Stepwise changes to an antibody Fv against a GntR-type domain

The starting design was an antibody Fv modelled against an HTH gntR-type domain-containing protein from Pseudomonadota, its heavy chain mainly facing a helix and its light chain a loop. Every structure and binding effect described here is a computational prediction, with nothing measured.

Target sequence: MADDKTSEPMGPATASERVYREIKRLLMEEYWPRGTHLHPGKIAEMLSITKSSTAVREALYRLLGEGMVAHMEGRGFYVP

Starting design: VH: EVKLQESGPSLVKPSQTLSLTCSVTGDSVRRNSWSWIRQFPGNRLEYMGFVSIVGTVYYNPSLKSRISITRDTSKNQYYLDLNSVTTEDTAVYYCANKGLKYWGQGTTVTVSS VL: DIELTQSPATLSVTPGNSVSISCRASQSLTNDDGKQRLFWYQQKSHESPRLLIKYASELESGIPSRFSGSGSGTDFTLSINSVETEDLAVYFCQQDYDDNVTFGGGTKLEIK

The predicted pose of the binder on its target:
């Protein structure tokens, strides 16, 4: 498990990696109930993401590939 | 109204750890992200880092190996620890929300033998 | 780091005249949503910084309308129309394009 003090990314990718780690932590802690819609714009506001809601969407696609979120046409991302 | 107040020692010896507390009223520490900023003699401002709403941290790379930001949501406080200080760490230290709208009044910390 | 270069370092003005302060960024501060991640602050002696302008051009609530901001990308300007004696302060630009927040070096406004 990476230590924040030793694994902090340097340069332009810092916000994107933070977004991924924070969403993953929230999923592992079951912050959102099953079936919750994971709206990139609302998550960006919640996590104070300044670069874009696109970074949130990219993180959600990573998590989809890891099996941590689900995606359905017409519904978007949601907690499985 | 959100109010922030820094507290801690005003004098720290070189090589020691600088430890500051920010007490927050009018908002919950758990519900927001919170920052530390410092201002050197000559007015230069340096952003030090933040603790996020989920408890993860970002640290300024220039301070990464020396800085720790933590929080205690039950006391509605968050903290700065800066290790191995030198006279170059002499500054006014501010706590603020991540959006940098609400600032504490600042506390002057002098690092001197 | 995204460097913010402010100019001039010091500005002297007679009350009633107008001034402009420049902030140049080492890269574009326009985020993927088209927002300018550039902010302006006023700091009077012995006080903490006070937010004046958000997103390069949005006046913060409670700030006098003689303050305005403009610019996009890498070039930004704070304007103070009809300067008042209470505007004596140091002015800073600040960016939060990503988590690595930086400030400009400051511009000291002096009143003649």
């Amino acid at each position: 498990m990476a230590d924040d003090k030793t694994s902090e990314p340097m340069g332009p990718a810092t916000a994107s990696e933070r977004v991924y780690r924070e969403i993953k932590r929230l999923l592992m802690e079951e912050y959102w109930p099953r079936g919750t819609h994971l709206h990139p714009g609302k998550i960006a506001e919640m996590l104070s993401i300044t670069k874009s809601s696109t970074a949130v969407r990219e993180a959600l696609y990573r998590l989809l590939g890891e099996g941590m979120v689900a995606h359905m046409e017409g519904r978007g991302f949601y907690v499985p | 109204e959100v109010k922030l107040q820094e507290s801690g020692p005003s004098l720290v010896k070189p090589s020691q750890t600088l430890s500051l507390t920010c007490s927050v009223t009018g908002d919950s520490v758990r519900r927001n992200s919170w920052s530390w900023i410092r201002q050197f003699p000559g007015n230069r401002l340096e952003y030090m880092g933040f603790v996020s709403i989920v408890g993860t941290v970002y640290y300024n790379p220039s301070l990464k190996s020396r800085i720790s930001i933590t929080r205690d949501t039950s006391k509605n406080q968050y903290y700065l620890d800066l290790n191995s200080v030198t006279t170059e760490d002499t500054a006014v230290y501010y706590c603020a929300n991540k959006g940098l709208k609400y600032w504490g009044q600042g506390t002057t910390v002098t690092v001197s033998s | 780091d995204i460097e913010l270069t402010q100019s001039p370092a010091t500005l002297s003005v007679t009350p009633g005249n107008s001034v402009s302060i420049s902030c140049r960024a080492s890269q574009s501060l326009t985020n993927d949503d088209g927002k300018q991640r550039l902010f302006w602050y006023q700091q009077k002696s012995h006080e903490s910084p006070r937010l004046l302008i958000k997103y390069a051009s949005e006046l913060e609530s409670g700030i006098p309308s003689r303050f305005s901001g403009s610019g996009s990308g890498t070039d930004f300007t704070l304007s103070i129309n009809s300067v008042e004696t209470e505007d004596l302060a140091v002015y800073f630009c600040q960016q939060d394009y990503d988590d690595n927040v930086t400030f400009g070096g400051g511009t000291k406004l002096e009143i003649k």

Numbering is sequential along each chain. H: and L: mark the antibody's heavy and light chains, and target residues have no prefix.

On the helix, H:F50 rested against R18, H:S52 and H:T56 hydrogen-bonded to E22, and H:V54 touched E22, R25 and L26. L:D99 formed a salt bridge with R18, while H:K98 reached S48. CDR-L1 and CDR-L3 held the T50–S52 loop, largely through backbone hydrogen bonds. Each design was compared with the reference, the best design so far.

Design 1 combined H:F50D with L:D99W and was predicted to be neutral. The pose shifted, and the short aspartate only grazed R18. The tryptophan replaced the salt bridge with packing against M10 and R18, which may have offset the losses. The reference was unchanged.

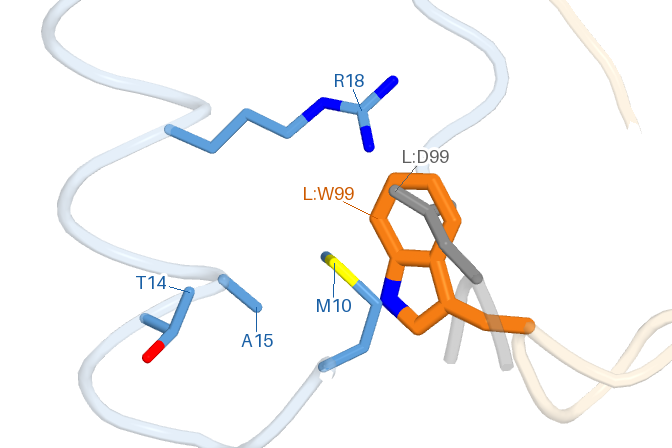
L:D99W with M10, T14, A15 and R18, showing the old side chain in gray, the new one in orange and target residues in blue. Throughout, dashed lines are the polar contacts of just the one model drawn; the text goes by what most predictions agree on, which may be fewer bonds.

With H:K98H and L:R37N, in design 2, the modelled interface deteriorated. The CDR-H3 lysine had hydrogen-bonded to the S48 backbone, despite a like charge nearby at R18, and the CDR-L1 arginine had lain against T50. Both replacements had less reach, but no reliable pose emerged to show whether that mattered.

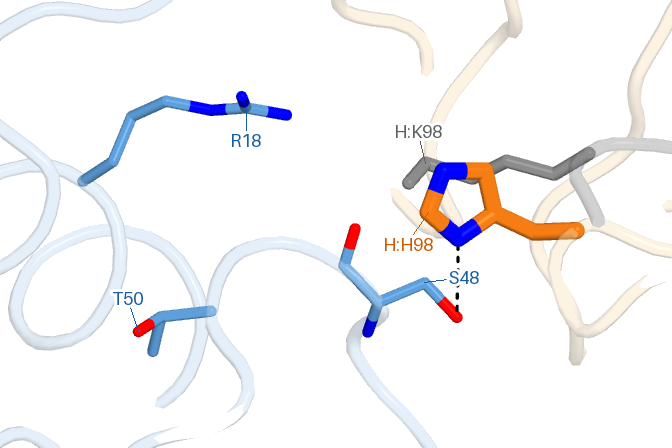
H:K98H with R18, S48 and T50.

Design 3, carrying H:T56K and L:N31E, was predicted to be deleterious. H:T56 had bonded to E22, and L:N31 to the T50 backbone. The new placement was uncertain, but longer, charged side chains may have fitted these close polar contacts poorly.

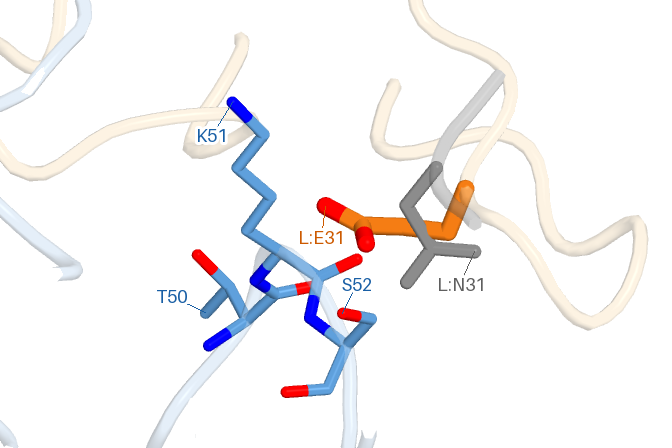
L:N31E laid onto the earlier design's pose, with T50, K51 and S52.

L:Y97H and L:D99E, both in CDR-L3, made the modelled interface of design 4 deteriorate. The tyrosine had packed against K51, and the aspartate had paired with R18. Keeping a ring and a negative charge was not enough, and without a dependable pose the cause remained unclear.

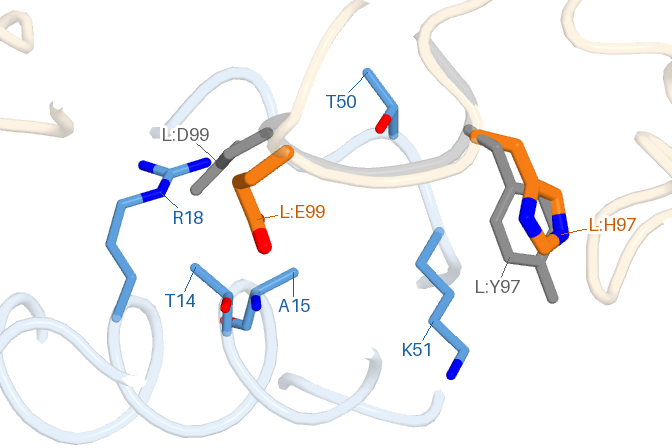
L:D99E and L:Y97H laid onto the earlier design's pose, with R18, T50 and K51.

Design 5 paired L:D33E with L:Y97I, and the modelled interface held level. In a shifted pose, the glutamate stayed against S52 and added hydrogen bonds to S53. The isoleucine lost the packing on K51 but kept its backbone bond to T50. Gain and loss may have cancelled, and neither change was kept.

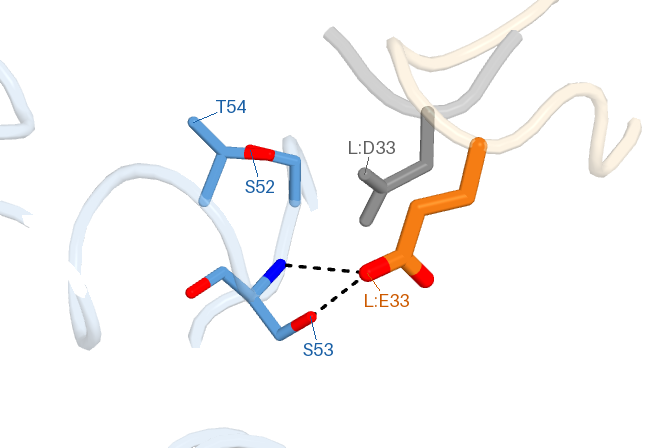
L:D33E with S52, S53 and T54.

In design 6, L:D33K with L:R37S was predicted to be deleterious. The pair reversed a charge beside S52 and removed the long side chain that had rested on T50. No convincing pose was found, and either change could have been responsible.

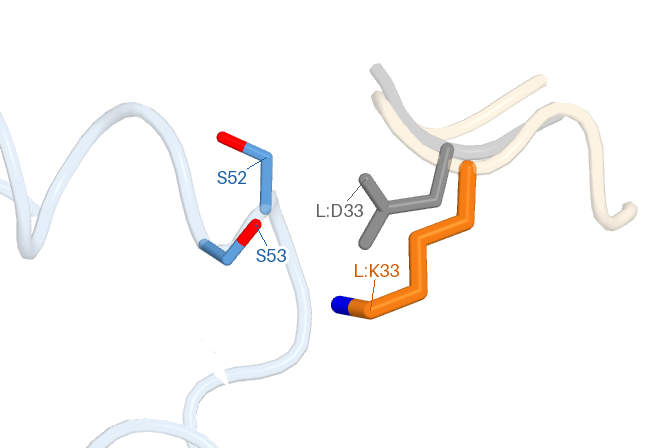
L:D33K laid onto the earlier design's pose, with S52 and S53.

Design 7 placed L:D33T and L:R37W at the same positions, and the modelled interface again deteriorated, leaving the pose unresolved. The threonine removed the charge beside S52. Tryptophan offered bulk near T50, but lacked arginine's flexibility and charge.

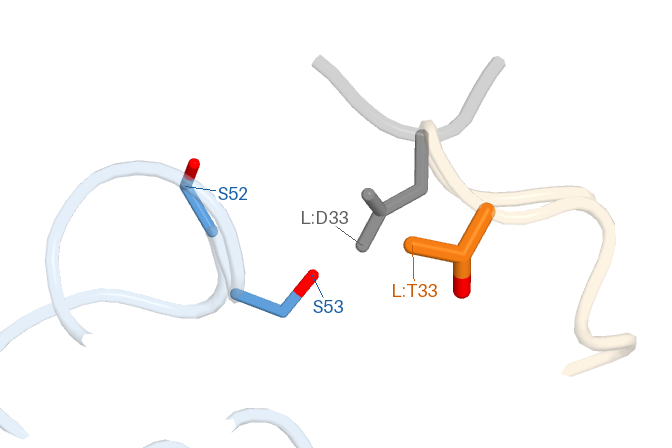
L:D33T with S52 and S53.

H:S52R alone, in design 8, was predicted to be beneficial. This CDR-H2 position lost its hydrogen bond to E22 and put a positive charge near R18, so the local contacts did not explain the gain. The pose shifted, however: L:Y55 gained a hydrogen bond to E45, while L:D96 lost its packing on T50. The benefit probably came from this repositioning, and design 8 became the reference.

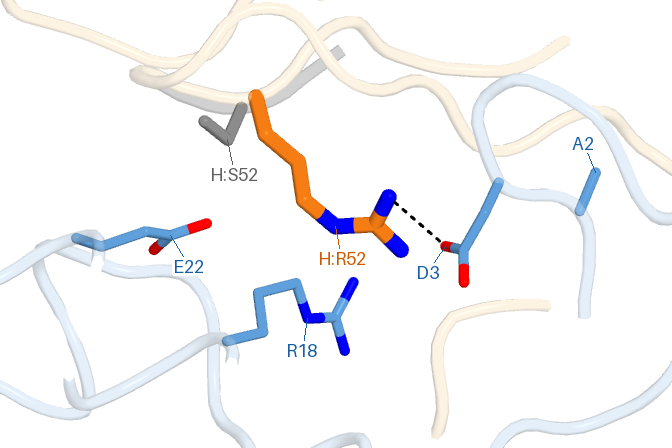
H:S52R with A2, D3, R18 and E22.

Design 9 added H:G99S and L:D99G, and the modelled interface improved. Heavy position 99 had no consistent target contact before or after. L:D99 had by then only brushed S48, whereas the glycine made a backbone hydrogen bond to T50, and L:D96 regained its packing there. Removing the side chain may have let CDR-L3 settle closer, though the serine could also have contributed. Both changes were carried forward.

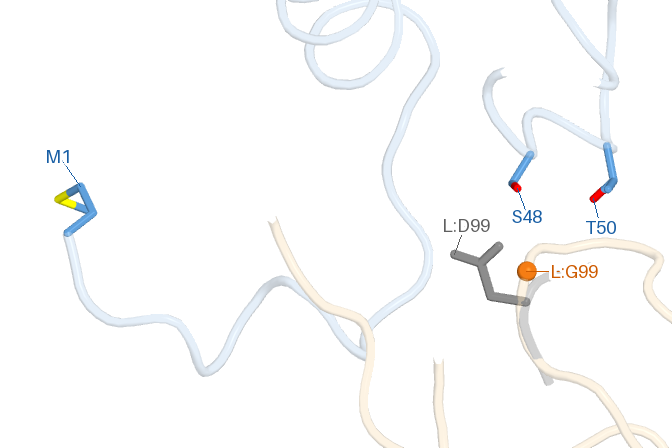
L:D99G with M1, S48 and T50.

Design 10 introduced H:R31W and L:R37S, a pair predicted to be strongly deleterious. In the reference, H:R31 of CDR-H1 packed against and hydrogen-bonded to Y31, while L:R37 formed a salt bridge with E45 besides touching T50. The variant had no reliable pose, plausibly because both arginines had served as anchors.

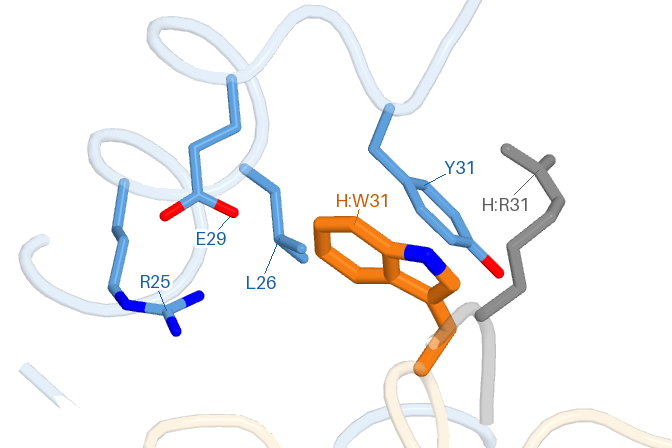
H:R31W with R25, L26, E29 and Y31.

Under L:D32T alone, in design 11, the modelled interface deteriorated sharply. The aspartate had lain against S52 and made a backbone-to-backbone hydrogen bond with K51. Threonine has the same backbone groups, but its branching or lack of charge may have disturbed the fit of CDR-L1. The pose was too uncertain to confirm this.

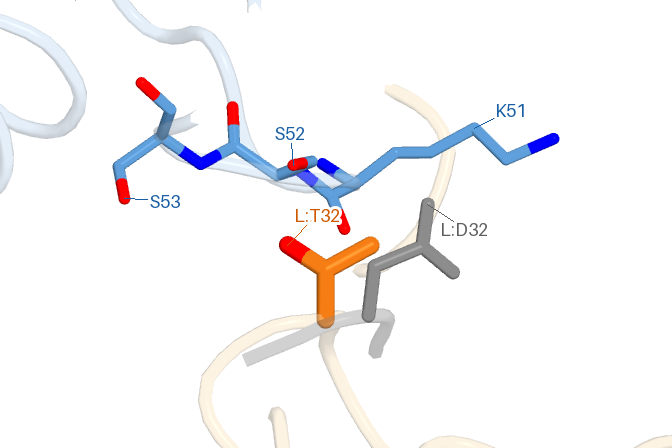
L:D32T laid onto the earlier design's pose, with K51, S52 and S53.

For design 12, H:R31G with L:R37S, the prediction was strongly deleterious. The side chains that had met Y31 and E45 were gone, and no trustworthy pose remained. Glycine and tryptophan had fared similarly at H:31, but both came with L:R37S, which might have explained both results.

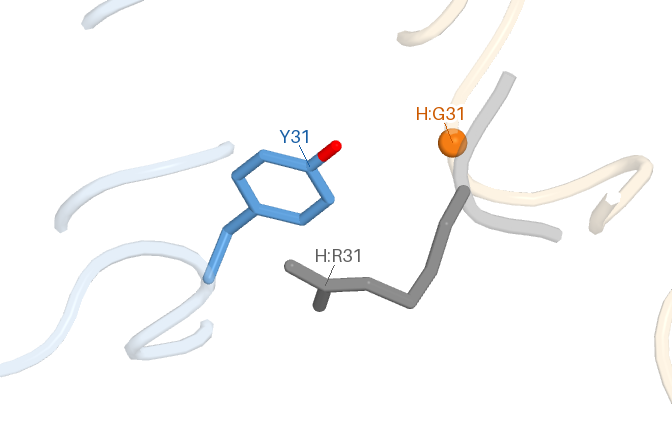
H:R31G with Y31.

H:Y58R and L:D96L, in design 13, caused a large deterioration of the modelled interface, with no settled pose. The tyrosine had only skimmed T6 and S7, whereas L:D96 had packed against T50 and bonded to it through its backbone. Leucine may have suited that polar spot poorly, though the added arginine could not be ruled out.

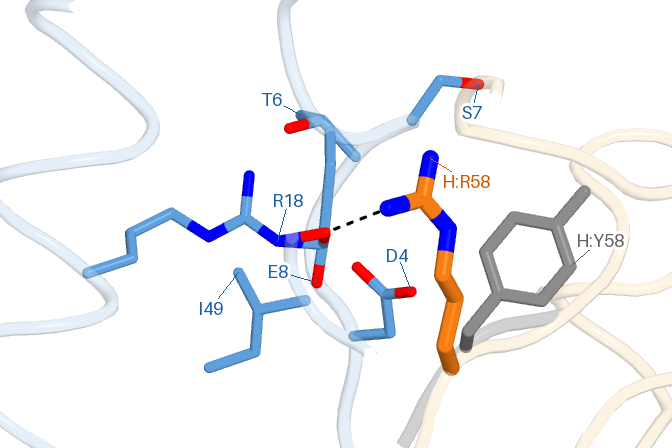
H:Y58R with T6, S7, E8 and R18.

Design 14 combined H:V57P with H:K98L and was predicted to be beneficial. Position 57 stayed peripheral, grazing E8 instead of T6, and leucine packed against S48 as lysine had. These contacts did little to explain the gain. Proline may have stiffened CDR-H2, or an uncharged side chain may have been easier to bury beside S48. This design became the reference.

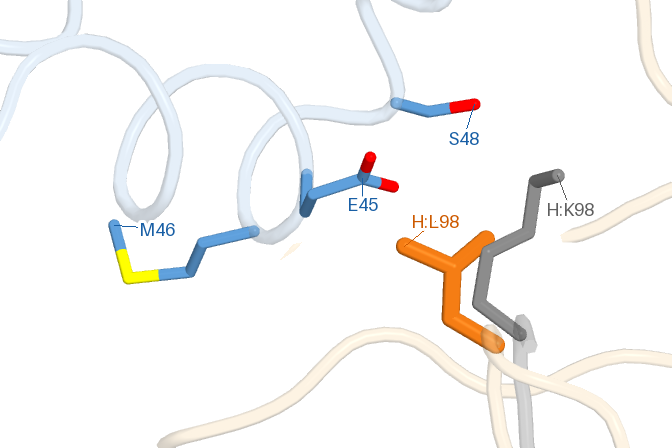
H:K98L with E45, M46 and S48.

In design 15, H:L98W with L:R37Q was predicted to be strongly deleterious. The tryptophan kept the packing on S48 and added a hydrogen bond, but the glutamine lost the E45 salt bridge and scarcely reached T50. The pose shifted, and L:Y55 also lost its bond to E45. Losing the hold on E45 probably outweighed the new contact, although tryptophan's bulk may have contributed to the shift.

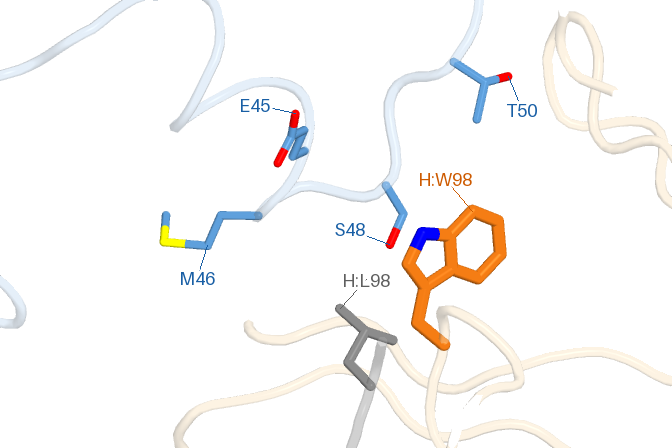
H:L98W with E45, M46, S48 and T50.

Design 14 was the best overall, carrying H:S52R, H:V57P, H:K98L, H:G99S and L:D99G. Its modelled interface was greatly improved over the start, though predicted with only moderate confidence.

Final design: VH: EVKLQESGPSLVKPSQTLSLTCSVTGDSVRRNSWSWIRQFPGNRLEYMGFVRIVGTPYYNPSLKSRISITRDTSKNQYYLDLNSVTTEDTAVYYCANLSLKYWGQGTTVTVSS VL: DIELTQSPATLSVTPGNSVSISCRASQSLTNDDGKQRLFWYQQKSHESPRLLIKYASELESGIPSRFSGSGSGTDFTLSINSVETEDLAVYFCQQDYDGNVTFGGGTKLEIK

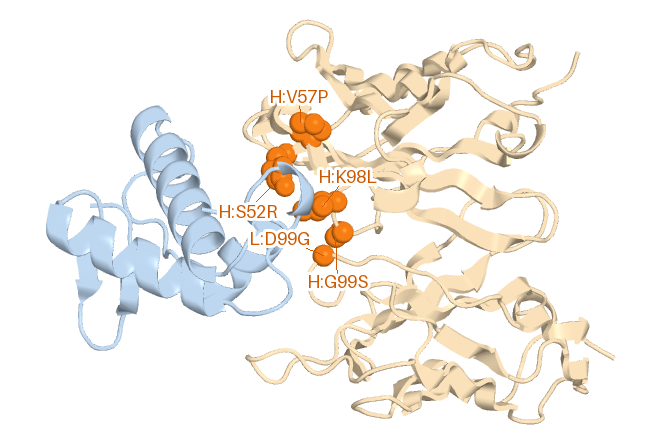
The whole final complex, with the target in pale blue, the binder in pale orange and side chains differing from the start as orange spheres.

Against this target, the predictions favored a close fit to the T50–S52 loop, with hydrogen bonds from L:N31, L:D32, L:D96, L:D98 and L:G99, mostly through the backbone. They favored aspartate at L:32, glycine at L:99 and an acidic side chain at L:33 near S53. E45 was met by the positive L:R37 and the hydrogen-bonding L:Y55, and S48 by the nonpolar H:F50 and H:L98. Elsewhere on the heavy chain, they favored arginines, with H:R52 pairing with E8, H:R30 with E29 and H:R31 meeting Y31, alongside nonpolar packing from H:I53 on M46 and H:V54 on E22 and R25.

The predictions argued against threonine at L:32 and against replacing L:R37: every design that replaced it deteriorated, although each carried another change too. They also cautioned against judging a change by one contact, since the original salt bridge to R18 was dispensable and an added hydrogen bond to S48 did not make up for the losses around it.